# Mutations in a nanobody designed against a Weissella HNH protein

Target, an HNH endonuclease signature motif containing protein from Weissella paramesenteroides: MREYDRTQQGSLAYNHKMKEVYKDYNANVRDEDSTMFYASRRWRKLANSVRVSKGYVSDVSRKILSDTDTQVDHVVKRSLLPKSEWYDRDNLWLLSRAEHSIKTNVEKKMLRENRVDELKAMNEEDWQRILKNIMKNR

Starting nanobody: QVQLQESGGGLVQPGGSLRLSCIASGRTSRILDMGWFRQVPGKERTFVSGIIVVVDDTYYVNSVKGRFTISRDRAKNTVYLQMNSLKPEDTAVYYCAARLIREREDYWGQGTQVTVSS

Folding the sequences together gives this model.
């Protein structure tokens, strides 16, 4: 549903195609919000500070990462938190691109199964154990 | 806050097969992964196989790859270990283990004996 279309009346509830359009709109809006966040000066300064303080060492593999292989990640997924918590250093850690990709895949599967409470409860140690096991077999 | 019950152990000839089961009960929604360990008297428990329950990603120690298969039945909260081509060195007590969100210590079953002998 478009936010400014005042002439829309009842017919959207009957249109299967309009459901698909609303799904696409929401996905695009969320992508743009994420893009704005990660491009922001505040985030970039914070993320760079985290990389430096960690010595570019992965919090999972304990290997030194190149600049292009680092991902500063939210231990509890950012989208599950209020905006006031998005810059909390206690929720940030350093991953490789591969580690980050795997964590994202696990998060997506848990969200599809409506396991939001479990995702919010998982800490760094939980993720370390999961990611080490997955990476060890690959 | 979970209880684990193993079953399916026994005596089998070399080259034979066994299927172990581990039923989880209690706060099973908080389980992150489950797995199997084994112990020979006088030695430490060693890892055999595991499954990350939310993504069904499986992993194995090298000595059992191709012979053992871990799987689960979500509806029954049960994890299985299919053990094929059994060797005398697979003889051990097999323990089911579970790791829960934010818990440092793992949960363990009581173990089931597997004996591979002529």
């Amino acid at each position: 549903m478009r936010e400014y279309d005042r002439t829309q009346q009842g017919s959207l509830a009957y249109n299967h195609k309009m459901k698909e359009v609303y799904k696409d709109y929401n996905a695009n809006v969320r992508d743009e919000d994420s893009t704005m966040f990660y491009a922001s000066r505040r985030w970039r300064k914070l993320a760079n500070s985290v990389r430096v303080s960690k010595g570019y060492v992965s919090d999972v593999s304990r290997k030194i990462l190149s600049d292009t292989d680092t991902q500063v990640d939210h231990v509890v997924k950012r989208s599950l938190l209020p905006k006031s918590e998005w810059y909390d250093r206690d929720n940030l850690w350093l991953l490789s691109r591969a580690e980050h990709s795997i964590k994202t895949n696990v998060e997506k599967k848990m969200l599809r199964e409506n396991r939001v409470d479990e995702l919010k409860a998982m800490n760094e140690e939980d993720w370390q154990r999961i990611l080490k096991n997955i990476m060890k077999n690959r | 806050q979970v209880q684990l019950q193993e079953s399916g152990g026994g005596l089998v000839q070399p080259g034979g097969s066994l299927r172990l089961s581990c039923i989880a009960s209690g706060r099973t929604s908080r389980i992150l992964d489950m797995g199997w360990f084994r112990q020979v008297p006088g030695k430490e428990r060693t890892f055999v196989s595991g499954i990350i329950v939310v993504v069904d990603d499986t992993y194995y120690v090298n000595s059992v790859k191709g012979r053992f298969t871990i799987s689960r039945d979500r509806a029954k909260n049960t994890v299985y270990l299919q053990m094929n081509s059994l060797k005398p060195e697979d003889t051990a007590v097999y323990y089911c283990a579970a790791r829960l969100i934010r818990e440092r210590e793992d949960y363990w079953g009581q173990g089931t004996q597997v004996t591979v002998s002529s």

The site is a largely helical stretch near the target's C-terminus, where hydrophobic Val106, Met110, Met122, Ile130 and Ile134 lie among polar and charged residues such as Asp126, Arg129 and Asn133. All three nanobody CDRs touch it, as does framework Arg74. Numbering is sequential along each chain, not by an antibody scheme.

Structures and binding outcomes are all computed predictions, not measurements. Each variant is compared with the working design, the best so far, and its mutations are carried forward only where stated.

## 1. R102L

The predicted effect of R102L, in CDR3, is strongly negative. The original arginine rests against target Ala121 and hydrogen-bonds to its backbone, while its own backbone bonds to target Asp126. With leucine, no reliable binding arrangement emerges, so the cause cannot be traced to a particular contact.

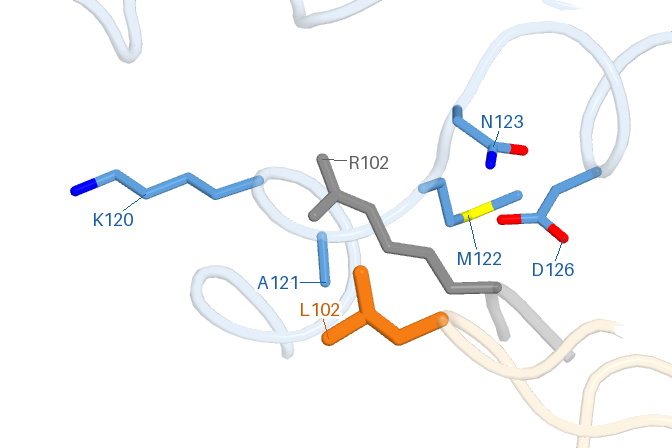
R102L overlaid on the earlier pose near Ala121 and Asp126, with the old side chain gray, the new one orange and target residues blue. Throughout, dashed lines are the polar contacts of just the one model drawn; the description keeps to bonds found in a majority of the models.

## 2. D106E

D106E is predicted to be tolerated, without benefit. CDR3 Asp106 forms a salt bridge with target Arg129, whereas the longer glutamate finds no lasting partner. This bridge appears dispensable here.

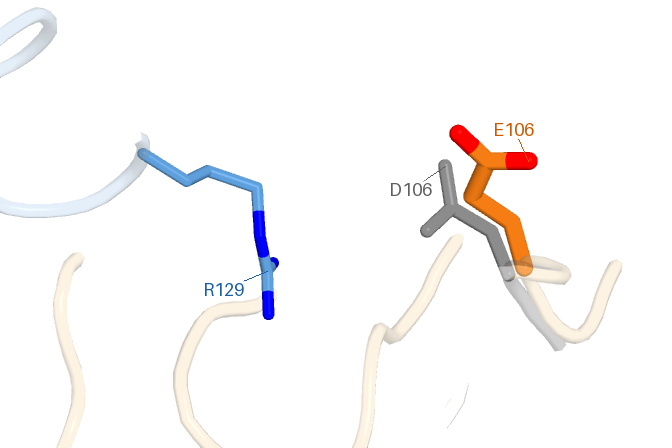
D106E with target Arg129.

## 3. R99H

With R99H, predicted affinity stays about level. CDR3 Arg99 lies against target Arg129, bringing two positive charges together. Histidine keeps the contact and adds a hydrogen bond, and binder Asp33 now touches Arg129 too. Relieving the repulsion is apparently not enough for a gain.

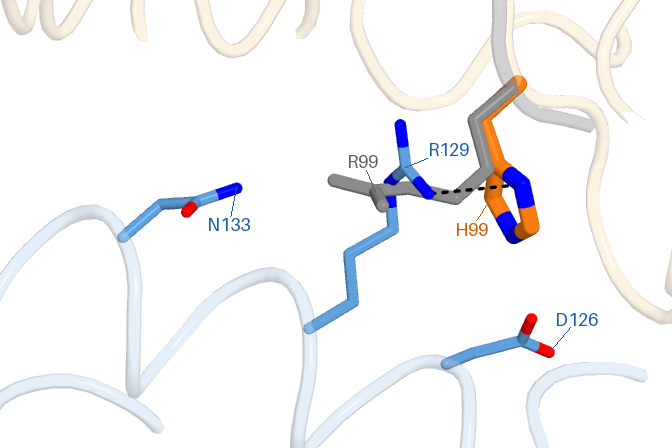
R99H with target Asp126, Arg129 and Asn133.

## 4. E105P

E105P is predicted to be severely damaging. CDR3 Glu105 has no consistent contact with the target, yet the proline variant yields no dependable complex. Proline restricts the backbone and lacks an amide hydrogen, so it may distort the loop that presents neighboring residues.

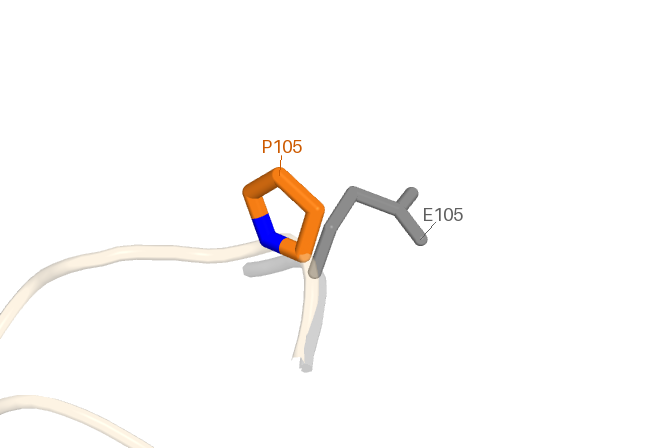
E105P overlaid on the earlier pose, with no target residue close enough to draw.

## 5. E103A

The modelled interaction is essentially unchanged by E103A. CDR3 Glu103 has no regular partner on the target, and alanine only grazes target Arg129. The acidic side chain seems to contribute little.

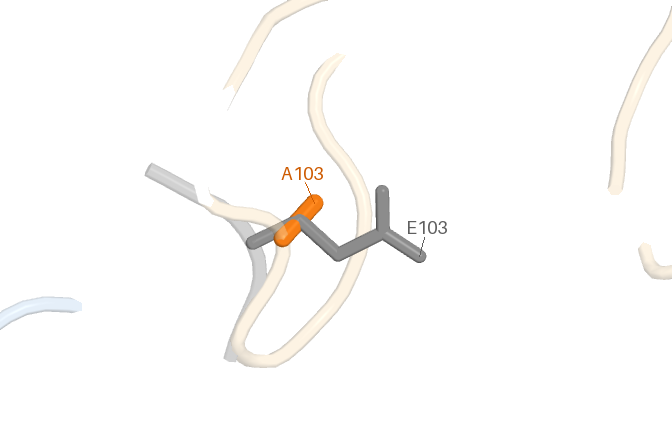
E103A, with no target residue close enough to draw.

## 6. R99K

Predicted affinity rises with R99K. Lysine still lies against target Arg129, but the close approach of like charges gives way to a salt bridge with target Asp126. Reaching this carboxylate, which neither arginine nor histidine does, plausibly explains the gain. The variant becomes the working design.

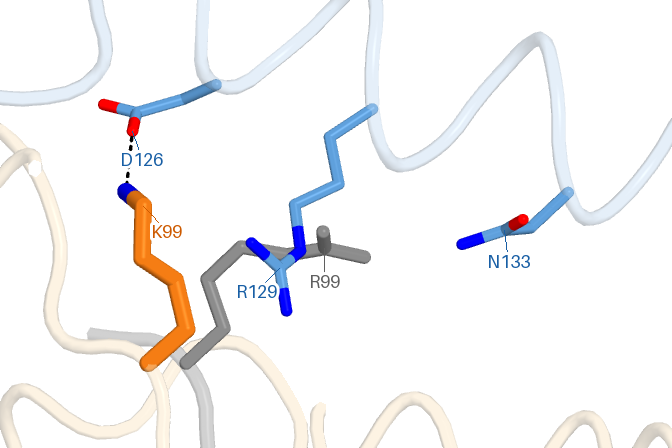
R99K with target Asp126, Arg129 and Asn133.

## 7. I101Y

I101Y makes the modelled interaction much weaker. CDR3 Ile101 nestles against target Glu118, Ala121 and Met122, and tyrosine keeps only Glu118 and Met122. Binder Leu32 also loses target Met122, and binder Arg74 loses its salt bridge to target Glu113. These wider losses suggest that the bulky ring shifts the nanobody.

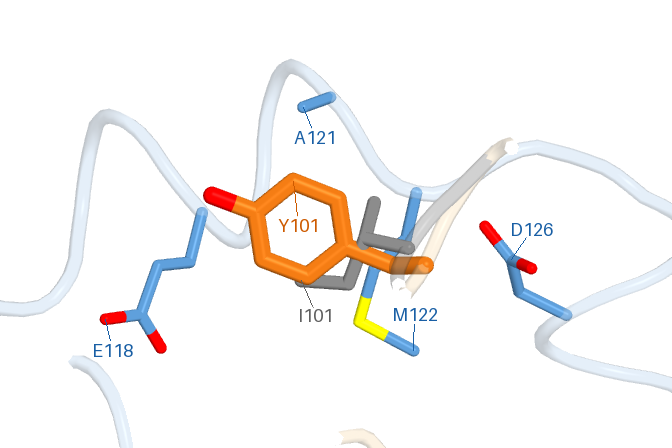
I101Y with target Glu118, Ala121, Met122 and Asp126.

## 8. I101S

The predicted effect of I101S is sharply negative, and no credible binding mode is found. Small, polar serine probably cannot supply the nonpolar surface that isoleucine presents to target Ala121 and Met122.

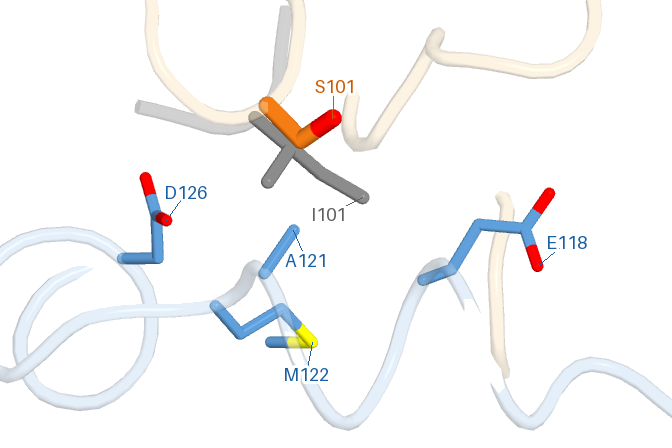
I101S overlaid on the earlier pose near target Glu118, Ala121, Met122 and Asp126.

## 9. V54I and K99R

Predicted affinity falls when V54I and K99R are combined. In CDR2, Ile54 touches target Met110 just as valine does. Restoring Arg99 removes the bridge to target Asp126 and again crowds target Arg129 with positive charge. Binder Asp106 loses its bridge to Arg129, while binder Asp57 gains contact with target Ile134. Variant 6 makes the reversion a likely contributor, but the effect of V54I alone is unknown.

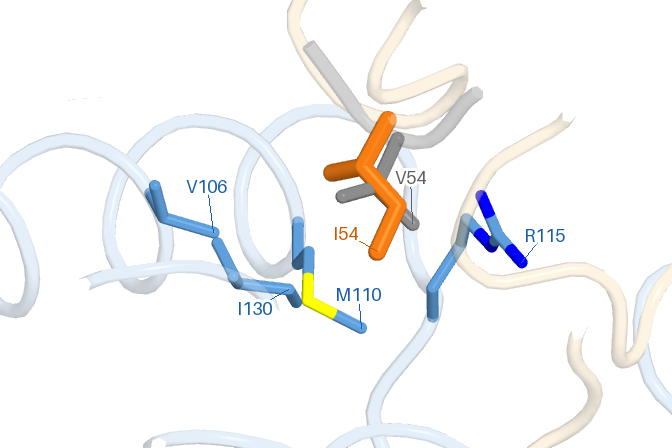
V54I with target Val106, Met110, Arg115 and Ile130.

## 10. I52V

I52V is predicted to be advantageous. One carbon smaller, this CDR2 side chain still meets target Ile130 and Ile134. The gains appear around it: binder Asp33 hydrogen-bonds to target Asn133, binder Asp57 touches target Ile134, and binder Tyr59 reaches target Lys136. Less bulk may let these neighbors settle closer to the helix. The working design takes up I52V.

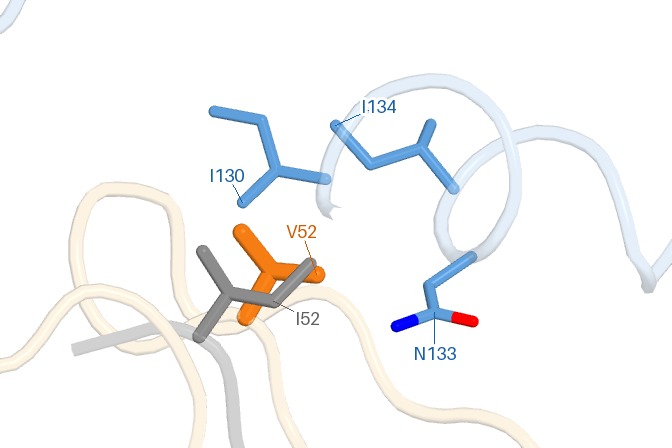
I52V with target Ile130, Asn133 and Ile134.

## 11. Y59L

The modelled interaction gets weaker with Y59L. CDR2 Tyr59 hydrogen-bonds to target Asn133 and leans on both Asn133 and Lys136. Leucine touches target Asn133 and Asn137, but its side chain cannot hydrogen-bond, and binder Asp33 also loses its bond to Asn133. Nonpolar contact alone seems a poor substitute beside this amide.

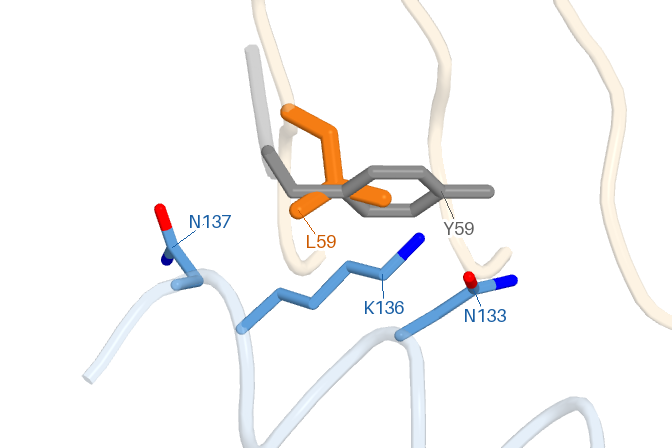
Y59L with target Asn133, Lys136 and Asn137.

## 12. D33E and D57F

Together, D33E and D57F have a positive predicted effect. In CDR1, Glu33 keeps the aspartate's salt bridge to target Arg129 and hydrogen bond to target Asn133. In CDR2, Phe57 extends the contact with target Ile134 to Asn137. Binder Tyr59 trades target Lys136 for Asn137, and binder Thr58 loses its backbone bond to Asn137.

An aromatic ring should suit hydrophobic Ile134 better than a carboxylate does, but neither mutation is tested alone, so the credit cannot be divided. Both enter the working design.

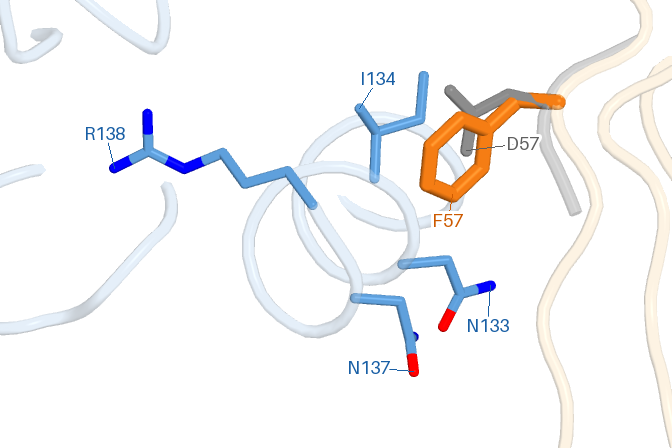
D57F with target Asn133, Ile134, Asn137 and Arg138.

## 13. K99Y

K99Y leaves predicted affinity about where it was. Tyrosine replaces the salt bridge to target Asp126 with a hydrogen bond and lies against both Asp126 and Arg129, while binder Arg102 loses its packing against target Ala121. Engaging Asp126 thus seems to matter more than carrying a charge.

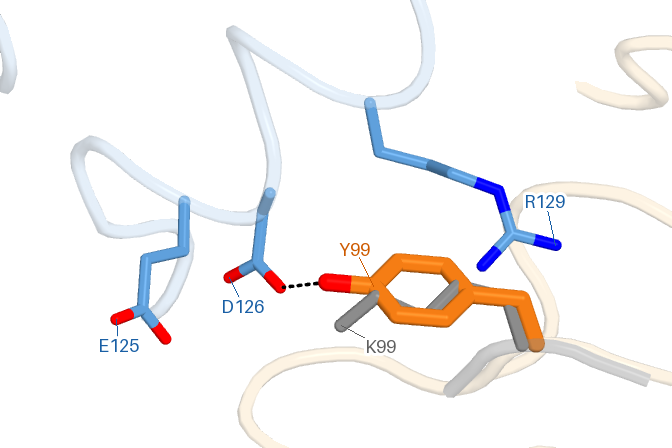
K99Y with target Glu125, Asp126 and Arg129.

## 14. I101K

I101K is predicted to be highly damaging, and the model settles on no convincing complex. Although target Glu118 offers an opposite charge, flexible lysine presumably cannot reproduce the compact hydrophobic fit of isoleucine against target Ala121 and Met122.

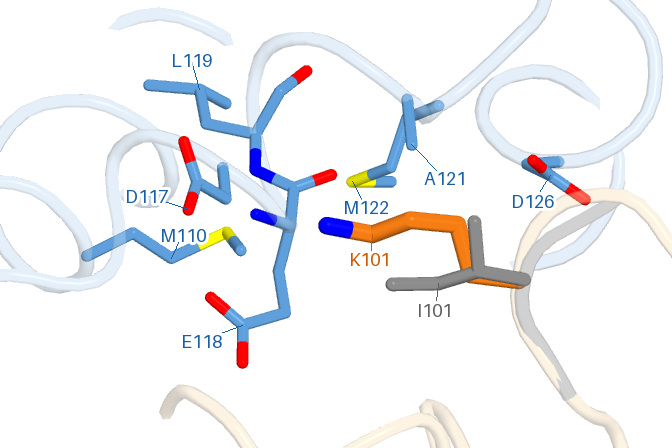
I101K overlaid on the earlier pose near target Glu118, Ala121, Met122 and Asp126.

## 15. R102Y

The predicted effect of R102Y is roughly neutral. Tyrosine gives up both of the arginine's interactions with target Ala121 but keeps the backbone bond to target Asp126. Neither the charge nor the Ala121 bond therefore appears essential. The contacts do not explain why leucine fares so much worse in the starting design.

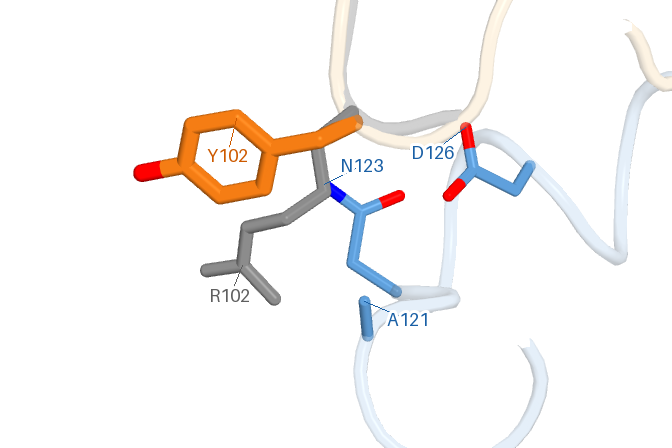
R102Y with target Ala121, Asn123 and Asp126.

## 16. R104H

R104H is predicted to be tolerated. CDR3 Arg104 forms a salt bridge with target Glu125, which the shorter histidine only brushes. The bridge appears to add little, perhaps because water competes for both charges.

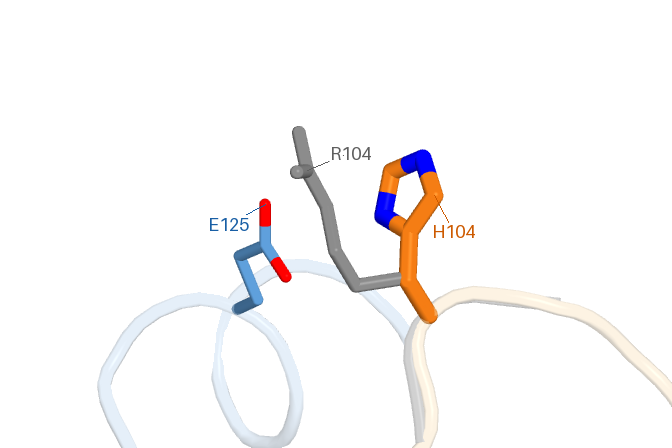
R104H with target Glu125.

## 17. I101F and R104N

Predicted affinity falls steeply with I101F and R104N together. Phe101 keeps target Glu118 and Met122 but exchanges Ala121 for Asp126, and Asn104 retains only a faint contact with target Glu125. Binder Val52 loses target Ile134, binder Leu32 gains target Ile130, and binder Lys99 nears the like charge of target Arg129. Variants 7 and 16 point to the ring at 101 as the likelier cause, although the mutations are not separated.

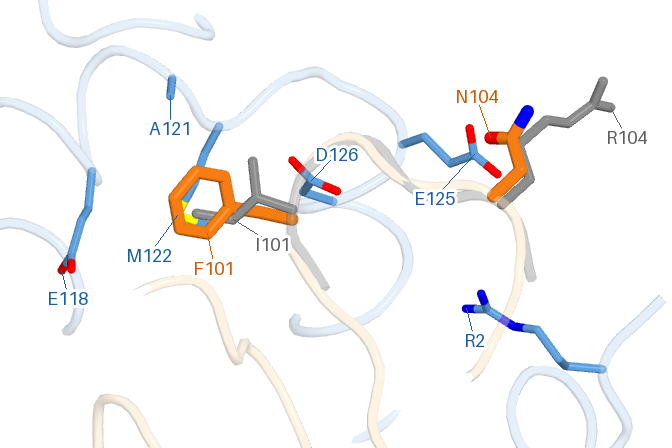
I101F and R104N near target Glu118, Ala121, Met122, Glu125 and Asp126, with the old binder overlaid on the new pose.

## 18. R104K

The modelled interaction holds steady with R104K. Lysine keeps the positive charge but makes only marginal contact with target Glu125, again suggesting that the arginine's salt bridge is optional.

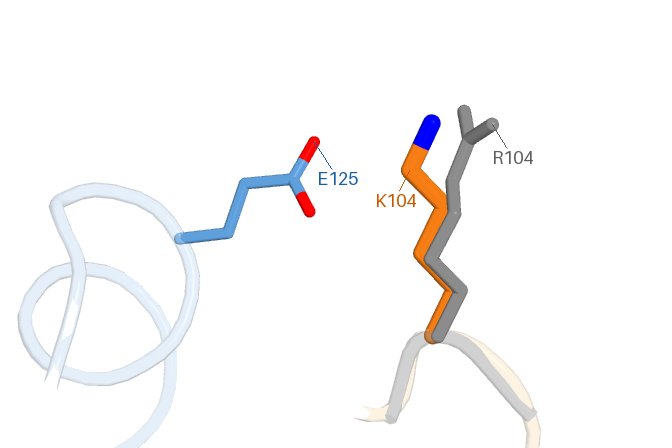
R104K with target Glu125.

## The final design and what the target favors

The best design overall is variant 12, carrying D33E, I52V, D57F and R99K. Its interface is modelled with confidence, and its predicted binding is far stronger than that of the starting nanobody.

Final sequence: QVQLQESGGGLVQPGGSLRLSCIASGRTSRILEMGWFRQVPGKERTFVSGIVVVVDFTYYVNSVKGRFTISRDRAKNTVYLQMNSLKPEDTAVYYCAAKLIREREDYWGQGTQVTVSS

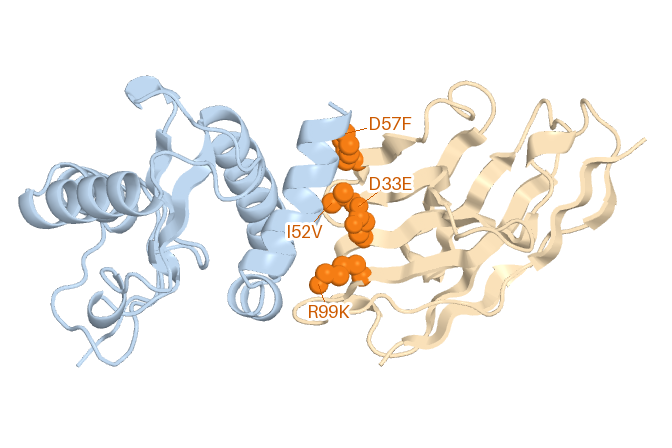
The final complex, with the target pale blue, the binder pale orange and side chains that differ from the start as orange spheres.

The predictions favor a closely fitted hydrophobic core. Binder position 101 prefers isoleucine against target Ala121 and Met122, and every aromatic, small polar or charged replacement tried there belongs to a much poorer variant. Position 52 prefers valine to isoleucine against target Ile130 and Ile134. Phe57 beside that patch is favored together with Glu33, which engages target Arg129 and Asn133.

Around the core, the predictions favor specific polar partners: lysine or tyrosine at binder position 99 to reach target Asp126, and tyrosine at 59 to hydrogen-bond with target Asn133. Position 102 accepts arginine or tyrosine, and 103, 104 and 106 tolerate the single changes tried. Besides replacing Ile101, the predictions argue against leucine at 59 or 102, arginine at 99, and proline at 105.